Designing a minibinder against a Pantoea integrase

The target was a site-specific integrase from Pantoea, or possibly a single domain of it. The site was a largely helical surface where leucines and aromatic side chains lay among a few charged residues and loops.

Target sequence: MMIPPNEDVLVLAERWLKLLSDLGRAQATLSAYRSALSHYFAFCSQNSIEPENARFEDLAAYISPQLPGMPFPASSATLQLRLSAIHLWYDVLMYLDLCTVNPLL

Starting binder, 63 residues: PPLTVEEKLLARGVTLADVRRVIDSAPREADEAAQAGDPRFISSAENRRAMRLLRGEDPEENQ

Predicted structure:
């Protein structure tokens, strides 16, 4: 494997957040994005999903338990932040040619 | 057979279309919040700047 899934994903995520810090973003904001991505990456690991090979159904399985009406929903603010983090992260992967399909589209 | 994700969702009154709608609206909502000054959200424009830097340290300084 060219890049070990968990190690390279984490390294690139930290580099990405570092650059957003250099562009002026507050550490509290970046900590929230880091936590949101880590939550998604843990789901992927627990379900044997490589994030670079995720499909829409995988994202649906991740998001659907967090929706209103489910037993353990996320707050609207938490869900919006998690979705923002995942969208921006996949844009990064697509831009760097590290995945060929964006599972969110 | 075990229930699919879609079948589990329907049992709770949630459809894949509901999930699709929530996923699709999130980038616009985040950009609107960032444009309104909400510091919690990173805009897509900021992310494009970060993506260019990830590809190169600084194109002007390296060129």
């Amino acid at each position: 494997m060219m890049i070990p899934p968990n190690e390279d994903v984490l390294v690139l995520a930290e580099r990405w957040l570092k650059l957003l810090s250099d562009l002026g973003r507050a550490q509290a904001t970046l900590s929230a994005y880091r936590s949101a991505l880590s939550h998604y990456f843990a789901f992927c690991s627990q379900n044997s999903i490589e994030p670079e090979n995720a499909r829409f159904e995988d994202l649906a399985a991740y998001i659907s338990p967090q929706l209103p009406g489910m037993p353990f929903p996320a707050s609207s603010a938490t869900l919006q932040l998690r979705l923002s983090a995942i969208h921006l992260w996949y844009d990064v992967l697509m831009y760097l040619d590290l995945c060929t399909v964006n599972p969110l589209l | 057979p075990p229930l699919t994700v879609e079948e589990k969702l329907l049992a709770r009154g949630v459809t894949l279309a509901d999930v699709r709608r929530v996923i699709d609206s999130a980038p616009r909502e985040a950009d609107e919040a960032a444009q309104a000054g909400d510091p919690r959200f990173i805009s897509s424009a900021e992310n494009r700047r970060a993506m260019r830097l990830l590809r190169g340290e600084d194109p002007e300084e390296n060129q």

The binder's first two helices lay against the target around F56 to P71 and H87. A loop and the third helix covered target W16, L20, R25, L88 and Y95. All structures and effects described here were computed, and none was confirmed by experiment. Each mutant was compared with the parent sequence, the best design up to that point, and changes always refer to the binder.

The first mutant, N47Y in helix 3, was predicted to be strongly deleterious. The asparagine had touched target W16 and L88 while hydrogen bonding to W16 and the L88 backbone. Tyrosine still met L88 and found a hydrogen bond to target D91, but gave up both original bonds, which suggested that the new one was a poor substitute. The starting design remained the parent sequence.

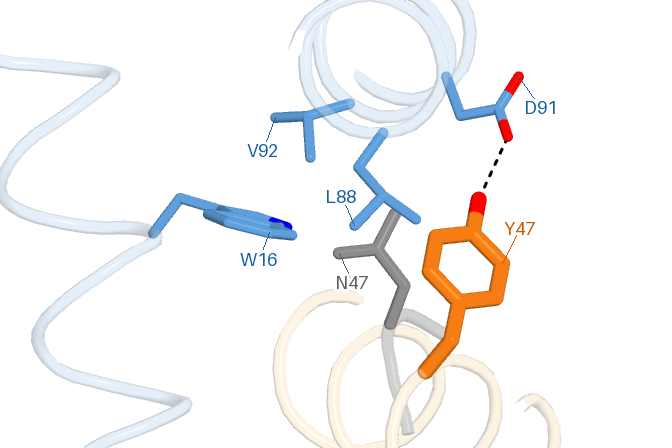
N47Y near target W16, L88 and D91, with the old side chain in gray, the new one in orange and target residues in blue. These views use one predicted model apiece and draw its polar contacts as dashes; some don't hold up in repeat predictions, and the text doesn't count them.

P39T in the loop and E46D in helix 3 were together computed to be favorable. The shorter aspartate kept the salt bridge to target R25 and also nestled against that arginine. Threonine retained a backbone hydrogen bond to target T29, although the backbone bonds from binder positions 39 and 41 to R25 disappeared. A snugger charge pair may have helped, but neither change was tested alone. Both entered the parent sequence.

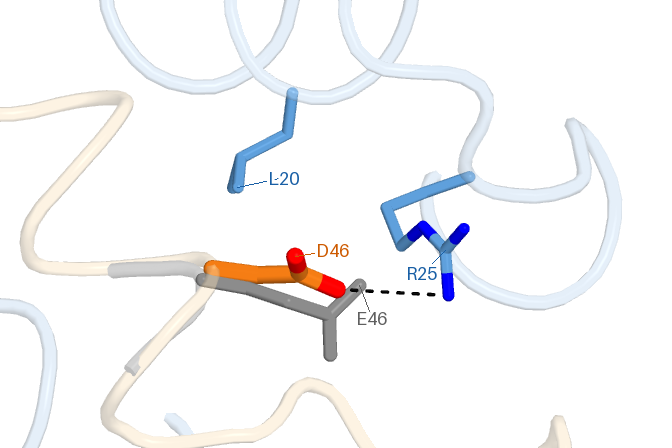
E46D beside target L20 and R25.

Combining L9N in helix 1 with R49Y in helix 3 was predicted to be neutral. Asparagine only grazed target S64, where leucine had rested, and tyrosine took over the arginine's contact with target L23. Neither position seemed very demanding, unless the effects cancelled. The parent sequence was kept.

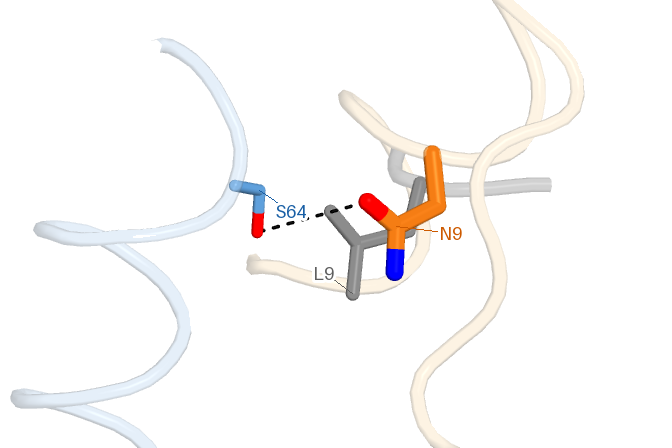
L9N beside target S64.

R20E, a charge reversal in helix 2, was predicted to be harmless. Glutamate stayed against target F56 but lost the hydrogen bond to the backbone of target L104. That bond and the positive charge thus appeared dispensable. With nothing gained, the change was not carried forward.

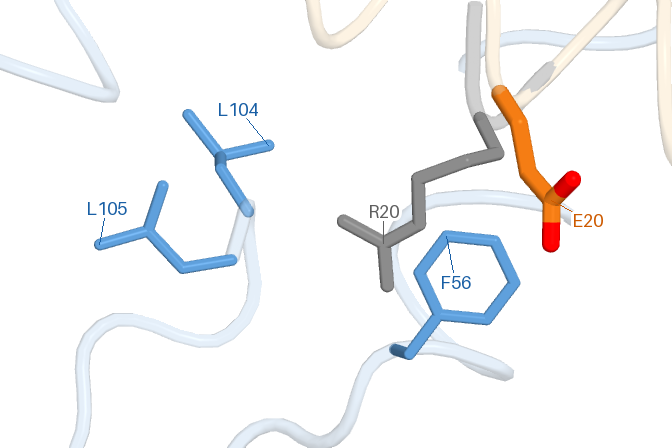
R20E with target F56, L104 and L105.

The mutant carrying I42Y in the loop and L54W in helix 3 was a much poorer predicted binder. Tyrosine kept the backbone hydrogen bond to target Y33 and exchanged contact with T29 for R25. Tryptophan remained among target L12, R15, W16 and L19 but lost L96. Binder R49, A50 and L53 also lost contacts with target leucines, so added bulk at either position may have pushed helix 3 away.

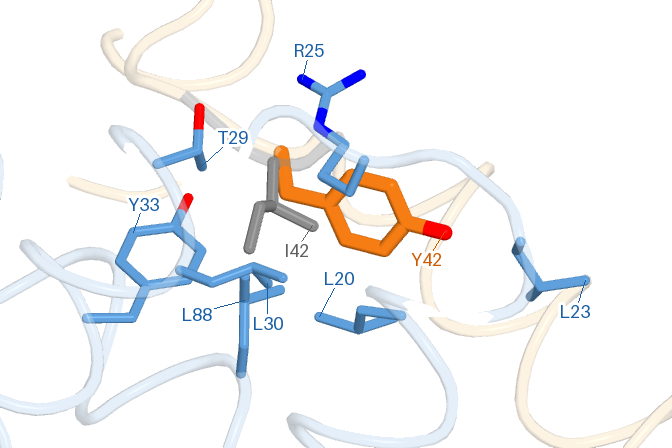
I42Y among target L20, R25, T29, Y33 and L88.

F41M in the loop, paired with L54V, was computed to be highly unfavorable. Methionine held on to target Q80 and L81 but not S84. Valine kept target L19 and L96 while losing L12, R15 and W16. The shorter branch probably left this hydrophobic patch underfilled, though the loss of the phenylalanine ring could also have contributed.

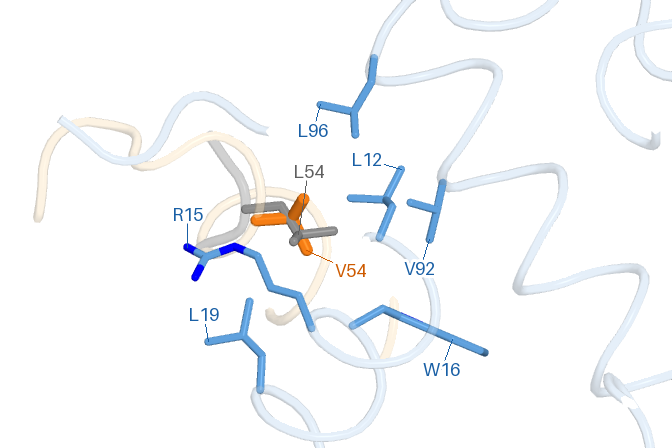
L54V with target L12, R15, W16, L19 and L96.

V14Y, in the loop after helix 1, was predicted to be beneficial. Valine had reached only target M70. Tyrosine lay against both L67 and M70 and hydrogen bonded to the backbone of target P68, while binder R12 gained a bond to the G69 backbone. A ring with a polar tip plausibly suited a loop offering both nonpolar side chains and exposed backbone. This mutant became the parent sequence.

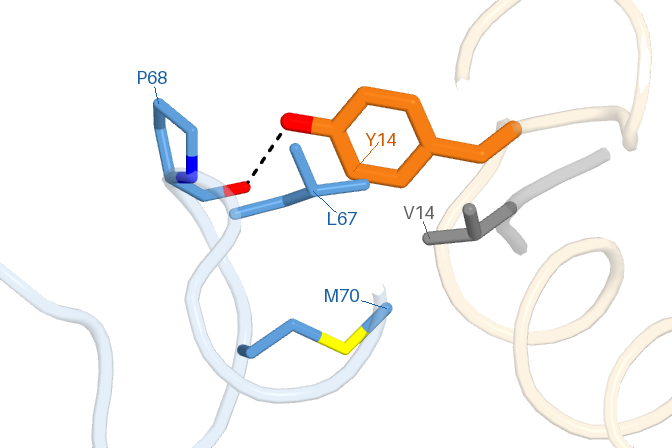
V14Y against target L67, P68 and M70.

R12L in helix 1, with E57L in the loop after helix 3, gave a poorer predicted binder. Leucine at 12 kept target M70 but lost P71 and the hydrogen bond to G69. Leucine at 57 traded a hydrogen bond to target Y95 for contact with L19. Either loss could have been responsible, and both changes were discarded.

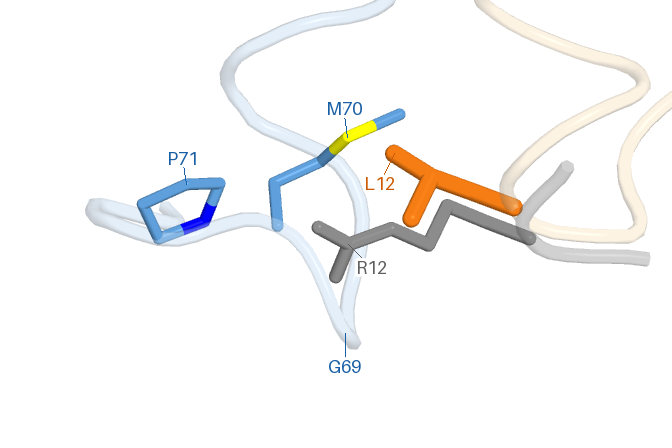
R12L next to target G69, M70 and P71.

R55Y, at the end of helix 3, was predicted to be harmful. Arginine had lain along target Y95 and L96, hydrogen bonded to the Y95 backbone and formed a salt bridge with D97. Tyrosine preserved only the nonpolar contacts. New bonds to Y95 from the backbone of binder G56 and D58 apparently did not make up for the missing polar interactions.

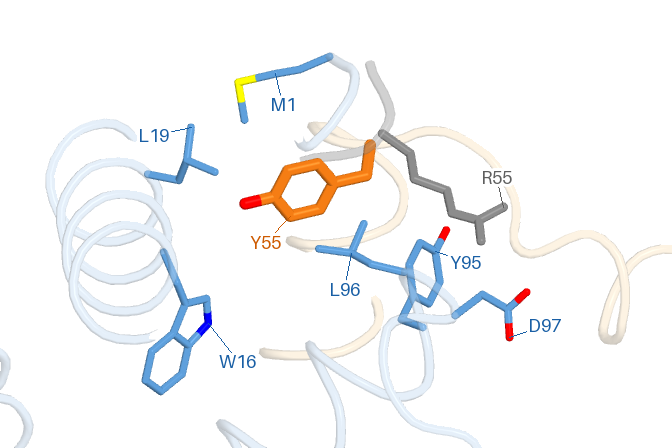
R55Y near target Y95, L96 and D97.

N47A was computed to be very unfavorable. Alanine still touched target L88 but could neither reach W16 nor make the asparagine's hydrogen bonds. Since a small residue had now fared badly as well as a large one, crowding alone seemed an unlikely explanation, and the lost interactions a better one.

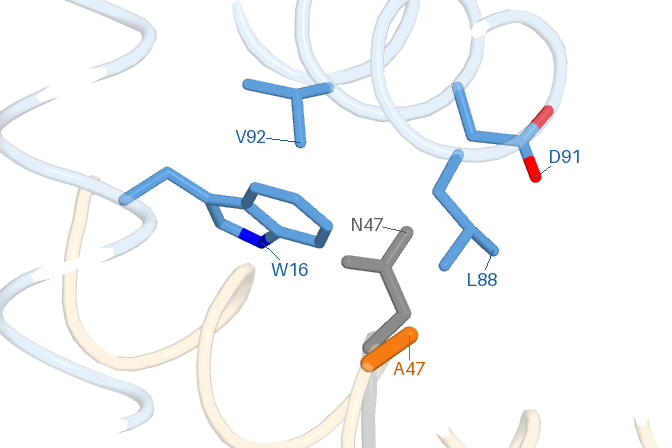
N47A with target W16, L88 and D91.

Together, P27S in helix 2 and I42W were predicted to be deleterious. Serine added a hydrogen bond to target H87, but the backbone of binder I23 lost its own. Tryptophan spread onto target W16, L17, R25 and L30 and left L88, while binder D46 no longer lay as closely against R25. A broader footprint did not ensure a better design, perhaps because the ring disturbed its neighbors, although the serine's share was unknown.

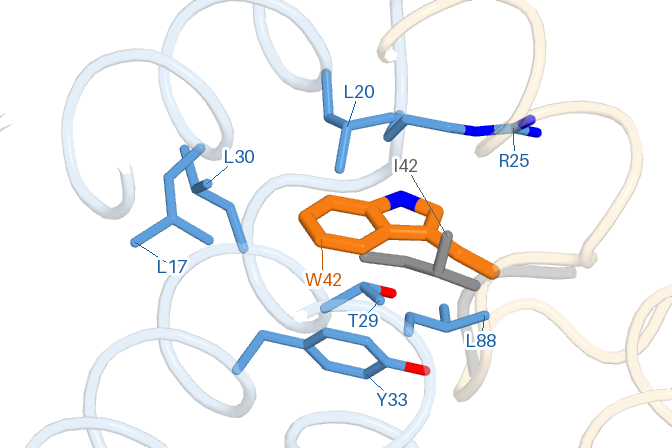
I42W among target L17, L20, R25, L30, Y33 and L88.

N47K with L53I, both in helix 3, made a far poorer predicted binder. Lysine hydrogen bonded to target S84 in place of W16 and the L88 backbone, and isoleucine kept target L23 but lost L19. The isoleucine may have added to the cost, but the result matched the other replacements of N47, all of which lost W16.

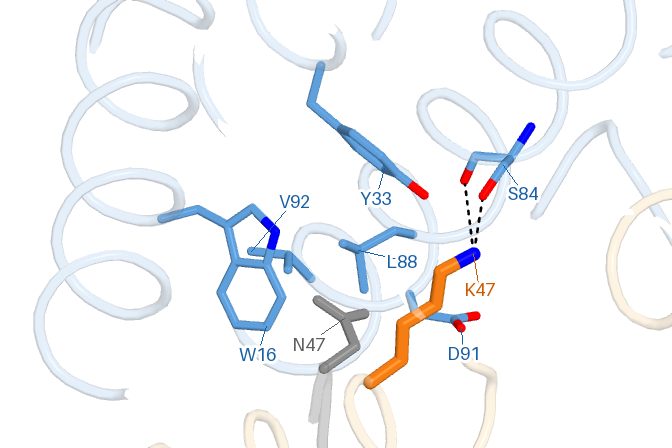
N47K with target W16, S84 and L88.

E29Y in helix 2 and A50P in helix 3 were jointly computed to be unfavorable. Tyrosine replaced a hydrogen bond to target Q80 with simple contact. Proline touched target L23 as well as L20, but it lacks the amide hydrogen that a helix needs and may have distorted helix 3. Binder R55 also lost its salt bridge to target D97. The two changes could not be judged separately.

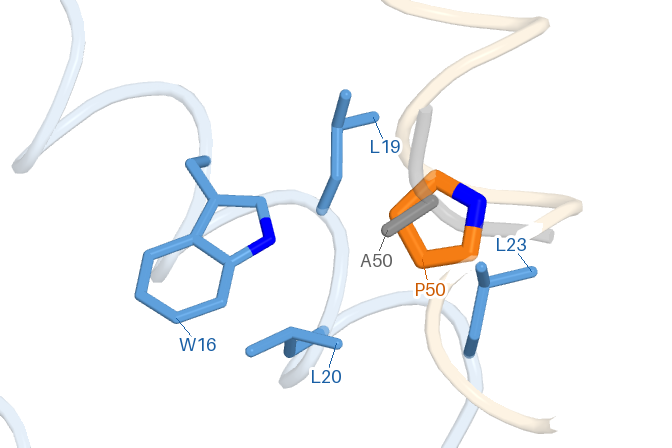
A50P facing target L19, L20 and L23.

The effect of R12W was predicted to be neutral. Tryptophan covered target M70 and P71, as arginine had, without the hydrogen bond to G69. That bond therefore seemed unnecessary, and the earlier leucine mutant may have suffered instead from losing P71 or from its accompanying E57L. The parent sequence kept arginine.

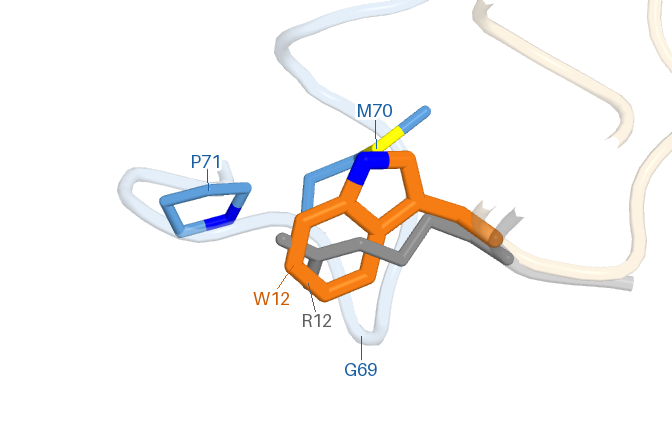
R12W beside target G69, M70 and P71.

D46Y was predicted to be deleterious. Tyrosine touched target L20, L23 and R25 and hydrogen bonded to the backbone from L23 to R25, but could not form the salt bridge. Both aspartate and glutamate had paired with R25, so a negative charge here appeared more valuable than the added contacts.

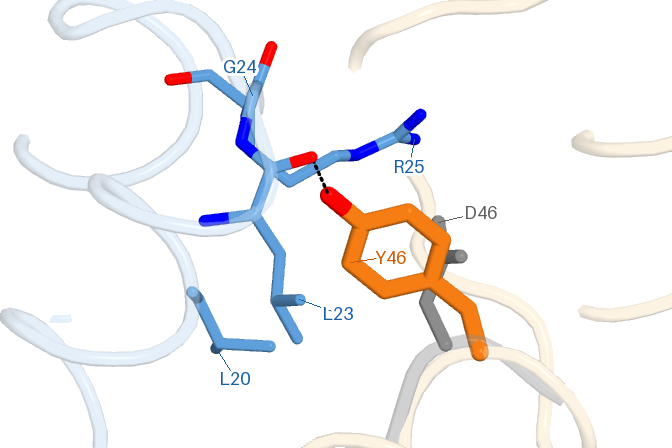
D46Y with target L20, L23, G24 and R25.

The mutant with R40Q in the loop and R55I was a poorer predicted binder. Position 40 only brushed the target near T29 and Y33, before and after. Isoleucine at 55 kept contact with target Y95 but lost L96, the backbone hydrogen bond and the D97 salt bridge, and binder E57 lost its bond to Y95. Given the result for R55Y, position 55 was the likelier cause.

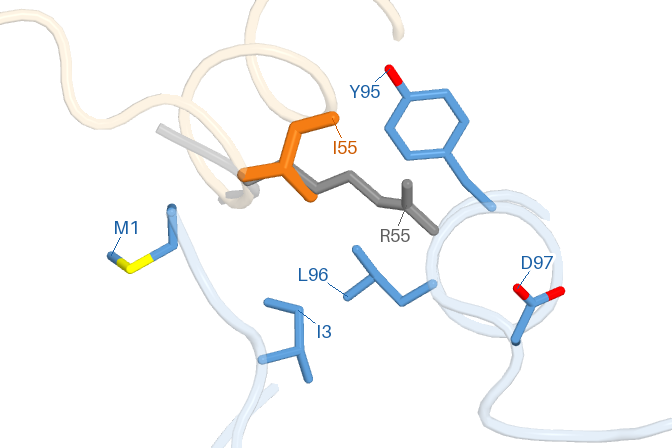
R55I near target Y95, L96 and D97.

R20P combined with R40E was predicted to be severely harmful. Proline stayed against target F56 and lost the hydrogen bond to L104, just as the tolerated glutamate had, while position 40 remained peripheral. These contacts did not explain so large an effect. Proline may have disrupted helix 2, where binder I23 lost target I63, but the charge reversal at 40 could not be excluded.

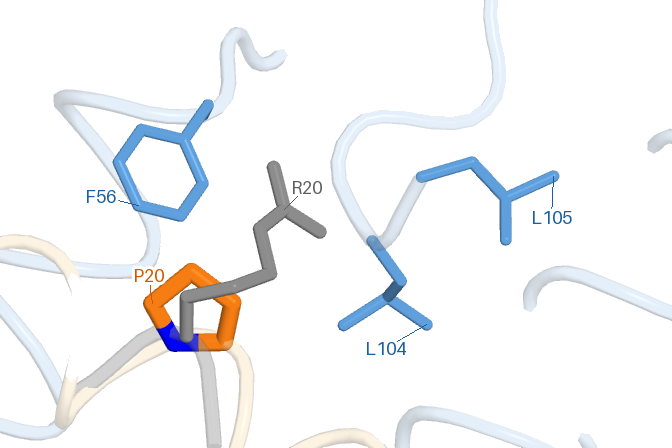
R20P with target F56, L104 and L105.

The best design overall carried V14Y, P39T and E46D. It was a far better predicted binder than the starting design, and its interface was modelled with confidence.

Final sequence: PPLTVEEKLLARGYTLADVRRVIDSAPREADEAAQAGDTRFISSADNRRAMRLLRGEDPEENQ

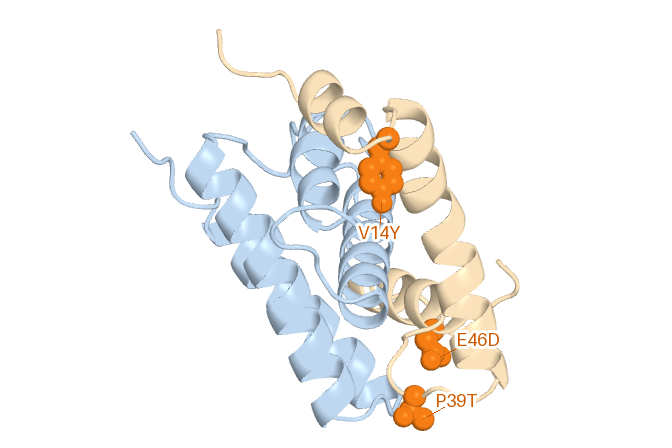
The final complex, with the target in pale blue, the binder in pale orange and the side chains that differ from the start as orange spheres.

The predictions for this target favored a nonpolar interface with a few well-placed polar side chains. The clearest preferences in the binder, each supported by a single change, were asparagine at 47 to bond with target W16 and the L88 backbone, an acid at 46 to pair with R25, arginine at 55 to reach Y95 and D97, and tyrosine at 14 against the L67 to M70 loop. Aspartate at 46 had been adopted only together with threonine at 39.

Paired changes gave weaker support for keeping medium-sized aliphatic residues at binder positions 42 and 54, among the target's leucines, and phenylalanine at 41, against target Q80, L81 and S84. Binder V19, I23 and M51 also supplied nonpolar contacts but were never varied. Positions 9, 12, 20 and 49 tolerated some substitution. The predictions argued against trading the polar interactions at 46, 47 or 55 for bulk and, more tentatively, against large rings at 42 or 54, a shorter side chain at 54, and new prolines within the helices.